The target is a GNAT-family acetyltransferase from Termititenax, or possibly one domain of it. The site combines a helical surface with nearby loops, including both ends of the chain. All structures and outcomes here are computed predictions, and none comes from an assay.

Target sequence: MPELKGENIYLEIVKPQDIALVRSWSIKTRDSFFLNNSTLMISTDDLSLFISSLNHKFYLIYDRAERPLGVLLFSNIHNPRRTAEVALTMQPSRNNTKLLREALETALTHLFKKTNLEKFYCHCLTHEEELKKVLLDCYFKKEGQFREHLFYHNKFHDQEVWSLRKEDYYQ

Starting nanobody: QVQLQESGGGLVQAGGSLRLSCAASGNINDFWKLGWYRQAPGKEREFVAGIIQDLIVYADSVKGRFTISRDNAKNTVYLQMNSLKPEDTAVYYCAARSLSSTYKYWGQGTQVTVSS

Numbering runs sequentially along each chain, without an antibody numbering scheme. Mutations always belong to the binder, whose binding loops are CDR1, CDR2 and CDR3. Each candidate is built on and compared with the baseline, the best design so far.

Problem. In CDR2, Gln53 grazes target Thr109 and Lys113, and Ile56 grazes target Tyr170. Would Q53E+I56D give a better predicted binder?

Solution. Yes, a better one, and it becomes the baseline. Glu53 forms a salt bridge with target Lys113, while Asp56 has no steady partner. CDR1 gains contacts with target Gly6 and Glu7, though some packing elsewhere is lost. The charge pair plausibly helps, but its effect is not isolated.

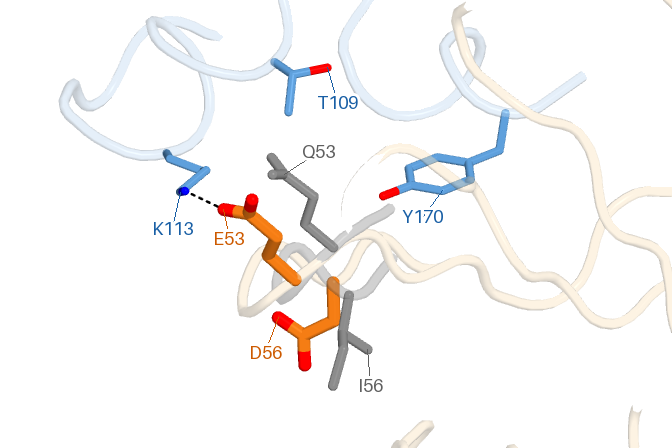
Q53E+I56D near target Thr109, Lys113 and Tyr170, with old side chains gray, new ones orange and target residues blue. Only one of the repeated predictions is pictured each time, with dashes for its possible hydrogen bonds; the text follows the consensus of the predictions, so the two can differ.

Problem. In CDR3, Ser98 hydrogen-bonds to target Glu7. Leu99 packs against target Glu105 and makes a backbone hydrogen bond to target Arg101. After S98K+L99P, does predicted binding go down?

Solution. Yes, sharply. Lys98 finds no steady partner, and Pro99 keeps the backbone bond but packs against target Glu7 and Glu102 instead. Binder Lys33 and Tyr37 lose their bonds to the target's C-terminal backbone, suggesting that altering this loop shifts the whole nanobody.

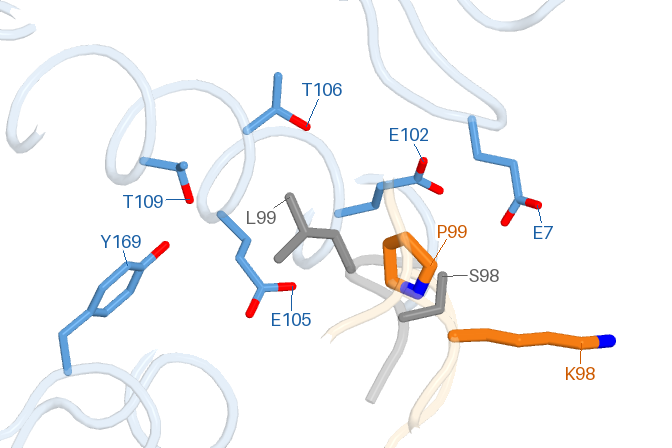
S98K+L99P with target Glu7, Glu102 and Glu105.

Problem. Leu55 in CDR2 rests on target Phe112 and Lys113, with a backbone bond to target Tyr170. In CDR3, Ser100 hydrogen-bonds to target Glu7, and Thr102 lies against target Arg101 and Asp137. Is L55Y+S100Q+T102W worth pursuing?

Solution. No, it is predicted to bind far worse, and it cannot be placed reliably on the target. All three side chains grow, so crowding is a possible cause.

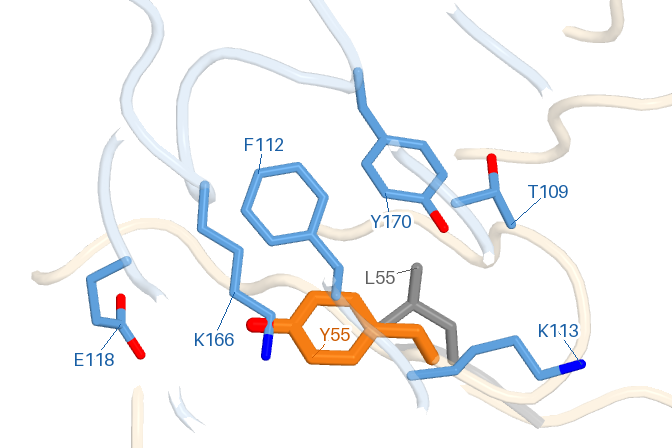
L55Y overlaid on the baseline pose, near target Phe112, Lys113 and Tyr170.

Problem. In CDR1, Phe31 covers target Lys5, Gly6 and Glu7, while Leu34 skims target Tyr170. Lys104 in CDR3 hydrogen-bonds to the backbone of target Gln171. Does F31L+L34V+K104R undermine the baseline?

Solution. Yes, predicted binding falls steeply, leaving no trustworthy pose. Position 34 usually faces a nanobody's core, so even conservative changes might disturb the loops' support, but the culprit is unknown.

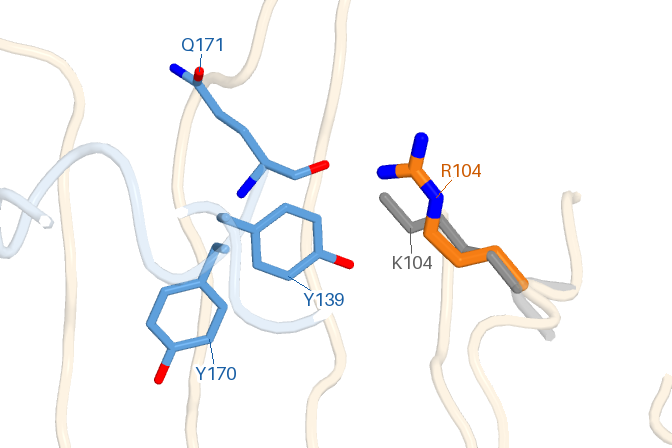
K104R overlaid on the baseline pose, near target Tyr139, Tyr170 and Gln171.

Problem. Val57 in CDR2 packs against target Lys166, Glu167 and Tyr170. Binder Leu99 meets target Arg101 and Glu105, and binder Thr102 meets target Arg101 and Asp137. Would V57F+L99H+T102D make a better predicted binder?

Solution. No, a much worse one. Asp102 gains salt bridges with target Lys98 and Arg101, and Phe57 retains target Lys166 and Tyr170. However, His99 shifts to target Glu7 and Glu102, and CDR1 loses contacts with the N-terminal loop. The new charge pairs apparently cannot offset the rearrangement.

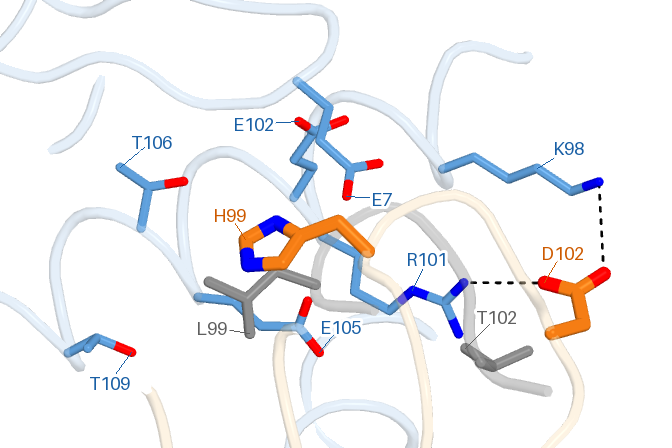
L99H+T102D with target Glu7, Lys98, Arg101 and Glu102.

Problem. Lys33 in CDR1 forms a salt bridge with target Glu105, packs against target Tyr169 and Tyr170, and bonds to the former's backbone. Binder Lys104 bonds to target Gln171. Does K33F+K104T lower predicted binding?

Solution. Yes, greatly, and no convincing complex emerges. Phenylalanine can supply neither the charge nor the side-chain hydrogen bond of lysine, a likely cost, although shortening position 104 may also matter.

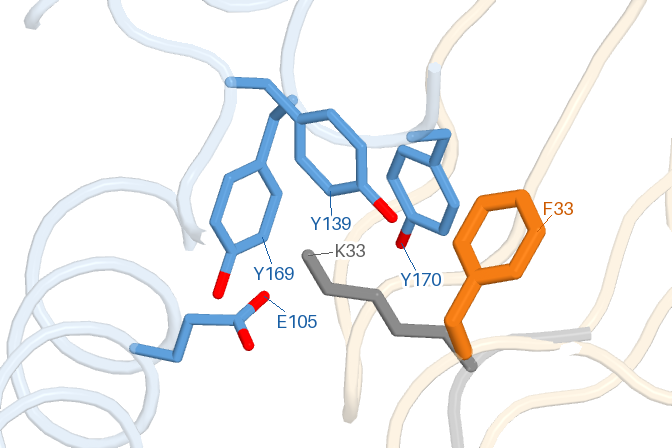
K33F overlaid on the baseline pose, near target Glu105, Tyr169 and Tyr170.

Problem. Binder Glu53 pairs with target Lys113, and binder Thr102 sits against target Arg101 and Asp137. Is E53D+T102N worth taking further?

Solution. No, predicted binding is far weaker and the placement uncertain. Aspartate keeps the charge with less reach, while asparagine lacks threonine's branched shape and methyl group. Either could be responsible.

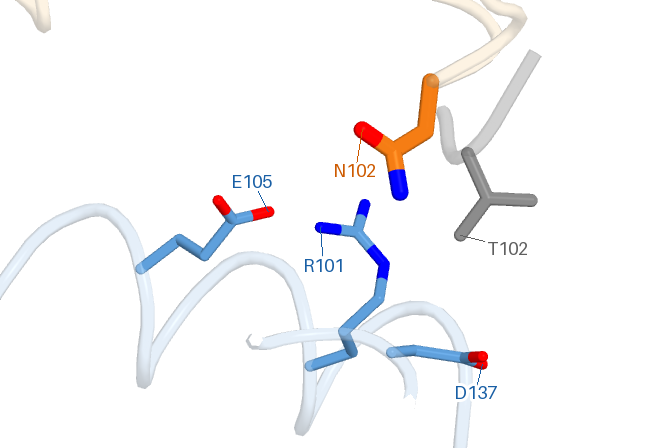
T102N overlaid on the baseline pose, near target Arg101, Glu105 and Asp137.

Problem. Binder Leu55 lies on target Phe112 and Lys113, and binder Ser98 bonds to target Glu7. Does L55N+S98G erode what the baseline does well?

Solution. Yes, severely, according to the prediction, which settles on no dependable pose. Asparagine probably suits this greasy patch poorly, and glycine removes a hydroxyl while loosening CDR3.

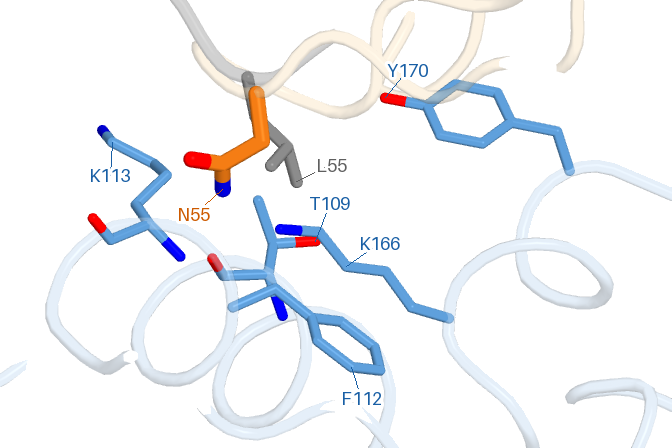
L55N overlaid on the baseline pose, near target Phe112, Lys113 and Tyr170.

Problem. Asn29 in CDR1 hydrogen-bonds to target Glu7, Gly50 in CDR2 hardly reaches target Tyr170, and binder Thr102 contacts target Arg101 and Asp137. Would N29D+G50D+T102A improve predicted binding?

Solution. No, it is far worse, with no reliable docking. Asp29 may repel target Glu7, Asp50 may lack room, and Ala102 offers less surface for packing.

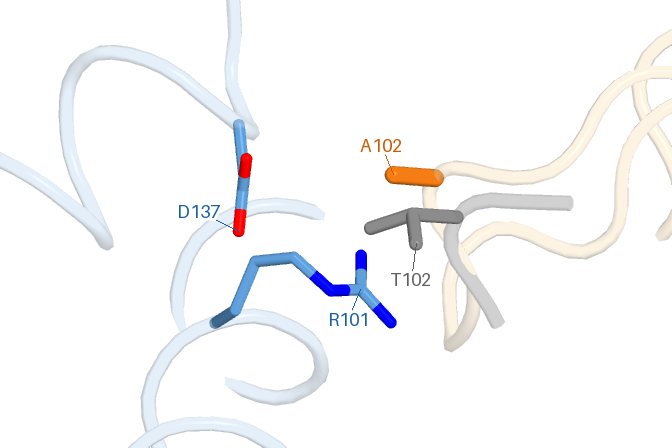
T102A overlaid on the baseline pose, near target Arg101 and Asp137.

Problem. Binder Glu53 holds its salt bridge with target Lys113, and binder Val57 touches target Lys166, Glu167 and Tyr170. After E53T+V57G, does predicted binding drop?

Solution. No, it rises, and this candidate becomes the baseline. Thr53 only brushes target Lys113, and Gly57 only brushes target Tyr170. Some CDR1 contacts go, but binder Lys33 now bonds to the backbone of target Gln171, Ile52 packs against target Tyr169, and Asp56 makes a backbone bond to target Tyr170. Removing bulk may let the target's tail settle against CDR2.

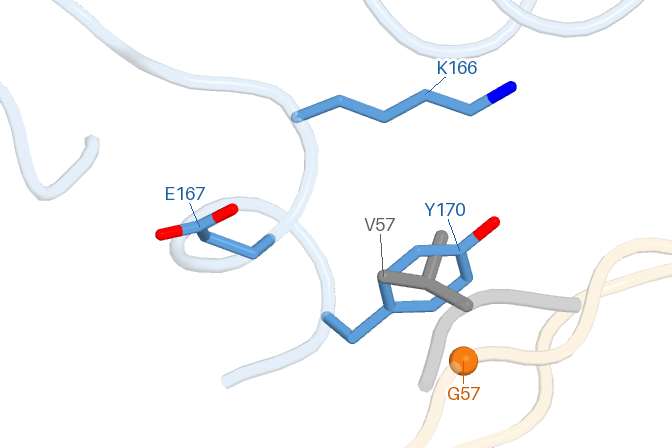
V57G with target Lys166, Glu167 and Tyr170.

Problem. Binder Gly50 lies just within reach of target Tyr170, while binder Leu55 packs against target Phe112, Lys113 and Tyr170. Is G50A+L55Q worth pursuing?

Solution. No, it is expected to bind much worse, and its position is unresolved. Glutamine puts a polar group between aromatic rings, and position 50 may have no room even for a methyl.

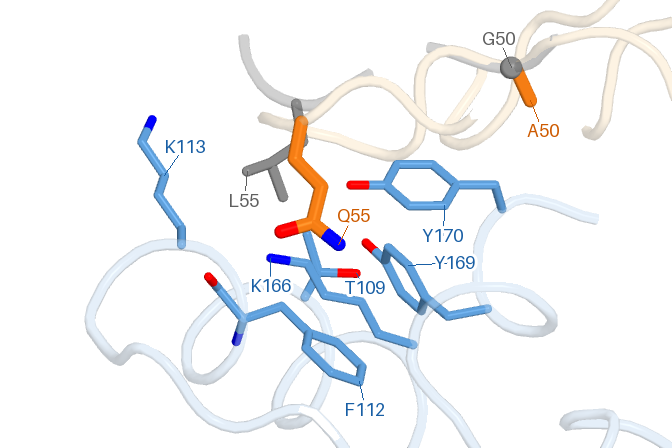
G50A+L55Q overlaid on the baseline pose, near target Phe112, Lys113 and Tyr170.

Problem. In this baseline, neither Phe31 nor Trp32 of CDR1 touches the target steadily. Does F31Q+W32F undermine predicted binding?

Solution. No, it builds on it, and both mutations are carried forward. Gln31 hydrogen-bonds to the backbone of target Lys5 and Glu7 and packs against target Gly6. Phe32 has no steady contact, and binder Ile52 leaves target Thr109. The amide's new bonds may help, as may the smaller ring beside it.

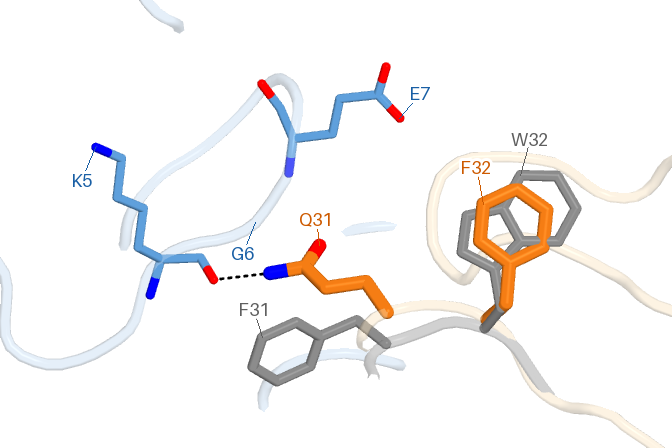
F31Q+W32F with target Lys5, Gly6 and Glu7.

Problem. Asp30 in CDR1 has no lasting target contact, and binder Thr53 grazes target Lys113. Would D30S+T53E give a better predicted binder?

Solution. No, a roughly equivalent one, so the baseline stays. Ser30 also lacks a partner, while Glu53 restores the salt bridge with target Lys113. That pair may be worth little, perhaps because water competes for both charges.

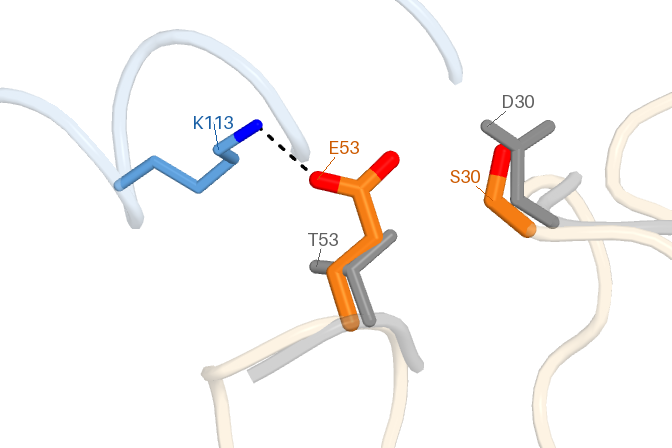
D30S+T53E with target Lys113.

Problem. In CDR2, Asp54 skims target Lys113, and Leu55 contacts target Phe112, Lys113 and Tyr170. Arg97 in CDR3 pairs with target Glu105 and bonds to the backbone of target Gln171, but sits near the like-charged target Arg101. Does D54S+L55V+R97Q reduce predicted binding?

Solution. Yes, heavily, and no credible pose remains. Any relief from repulsion is probably outweighed by losing the salt bridge or by valine's shorter reach.

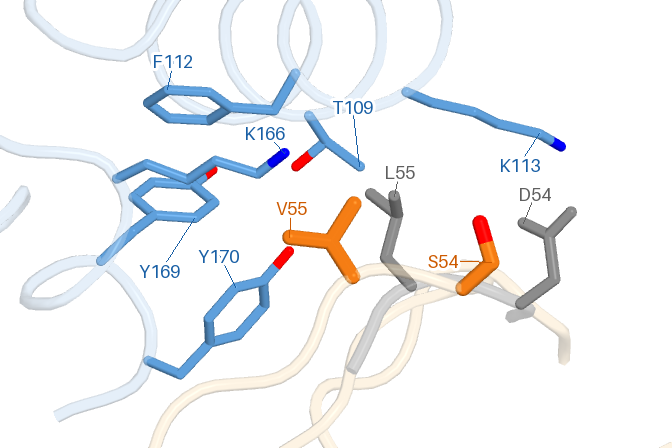
D54S+L55V overlaid on the baseline pose, near target Phe112, Lys113 and Tyr170.

Problem. Binder Gln31 bonds to the backbone of target Lys5 and Glu7, Thr53 grazes target Lys113, and Asp56 makes a backbone bond to target Tyr170. Is Q31L+T53E+D56I worth pursuing?

Solution. Yes, it is predicted to bind better and becomes the baseline. Leu31 has no steady contact, Glu53 pairs with target Lys113, and Ile56 keeps the backbone bond. Binder Phe32 now packs against target Thr109 and Ile52 against target Tyr170, although Asp30 nears the like-charged target Glu7 and CDR3 sheds some contacts. Improved packing may explain the gain. Gln31's bonds prove dispensable, and leucine, part of an earlier losing candidate, is tolerated at 31 here.

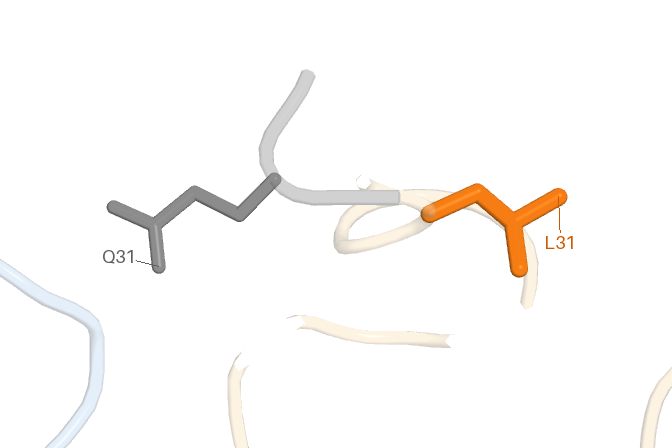
Q31L, with the earlier binder overlaid on the new pose and no target residue close enough to draw.

Problem. Binder Ile52 packs against target Tyr169 and Tyr170. Binder Ser100 lies against target Glu7, with a backbone bond to target Arg101. Does I52L+S100E undermine the baseline?

Solution. Yes, predicted binding is far poorer, without a dependable pose. Glu100 would bring bulk and negative charge close to target Glu7, and leucine's different branching may fit the tyrosines less well.

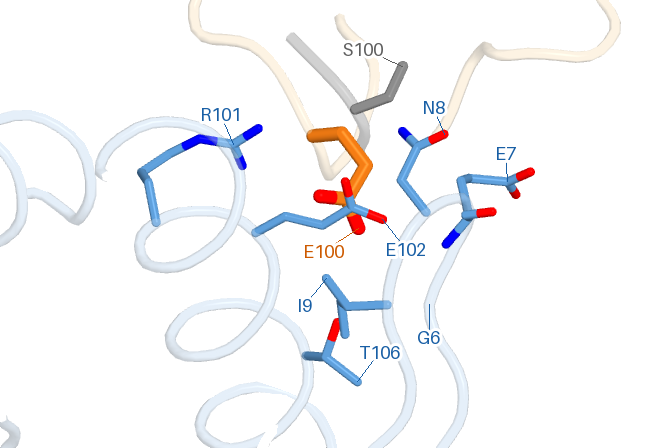
S100E overlaid on the baseline pose, near target Glu7, Arg101 and Glu102.

The best design overall is therefore the Q31L+T53E+D56I candidate, which differs from the start by F31L+W32F+Q53E+V57G. Its interface is modelled with confidence, and it is predicted to bind far better than the starting nanobody.

Final sequence: QVQLQESGGGLVQAGGSLRLSCAASGNINDLFKLGWYRQAPGKEREFVAGIIEDLIGYADSVKGRFTISRDNAKNTVYLQMNSLKPEDTAVYYCAARSLSSTYKYWGQGTQVTVSS

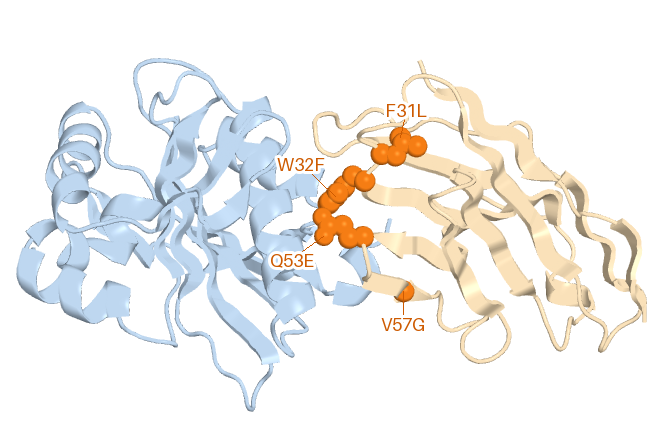
The final complex, with the target pale blue, the binder pale orange and side chains that differ from the start as orange spheres.

The predictions favor a binder that grips the target's C-terminal tail and the neighboring helix together. Hydrophobic Phe47, Ile52 and Leu55 surround target Tyr170, with Leu55 also covering target Phe112 and Lys113. Positively charged Lys33 and Arg97 pair with target Glu105, and Lys33 also bonds to the tail's backbone. Phe32 lies against target Glu105 and Thr109. In CDR3, Leu99 and small, polar Ser100 fit between target Glu7 and Arg101, while Thr102 meets target Arg101 and Asp137.

Glycine at binder position 57 accompanies a predicted gain, and positions 31, 53 and 56 accept varied chemistry, with Glu53's salt bridge useful at best but not essential. The predictions discourage replacing Leu55, Leu99 or Thr102, removing the positive charges at 33 and 97, enlarging Gly50 or Ser100, and adding acids beside target Glu7. Because mutations always come in groups, these preferences remain inferences, but preserving the packing appears to matter more than adding salt bridges.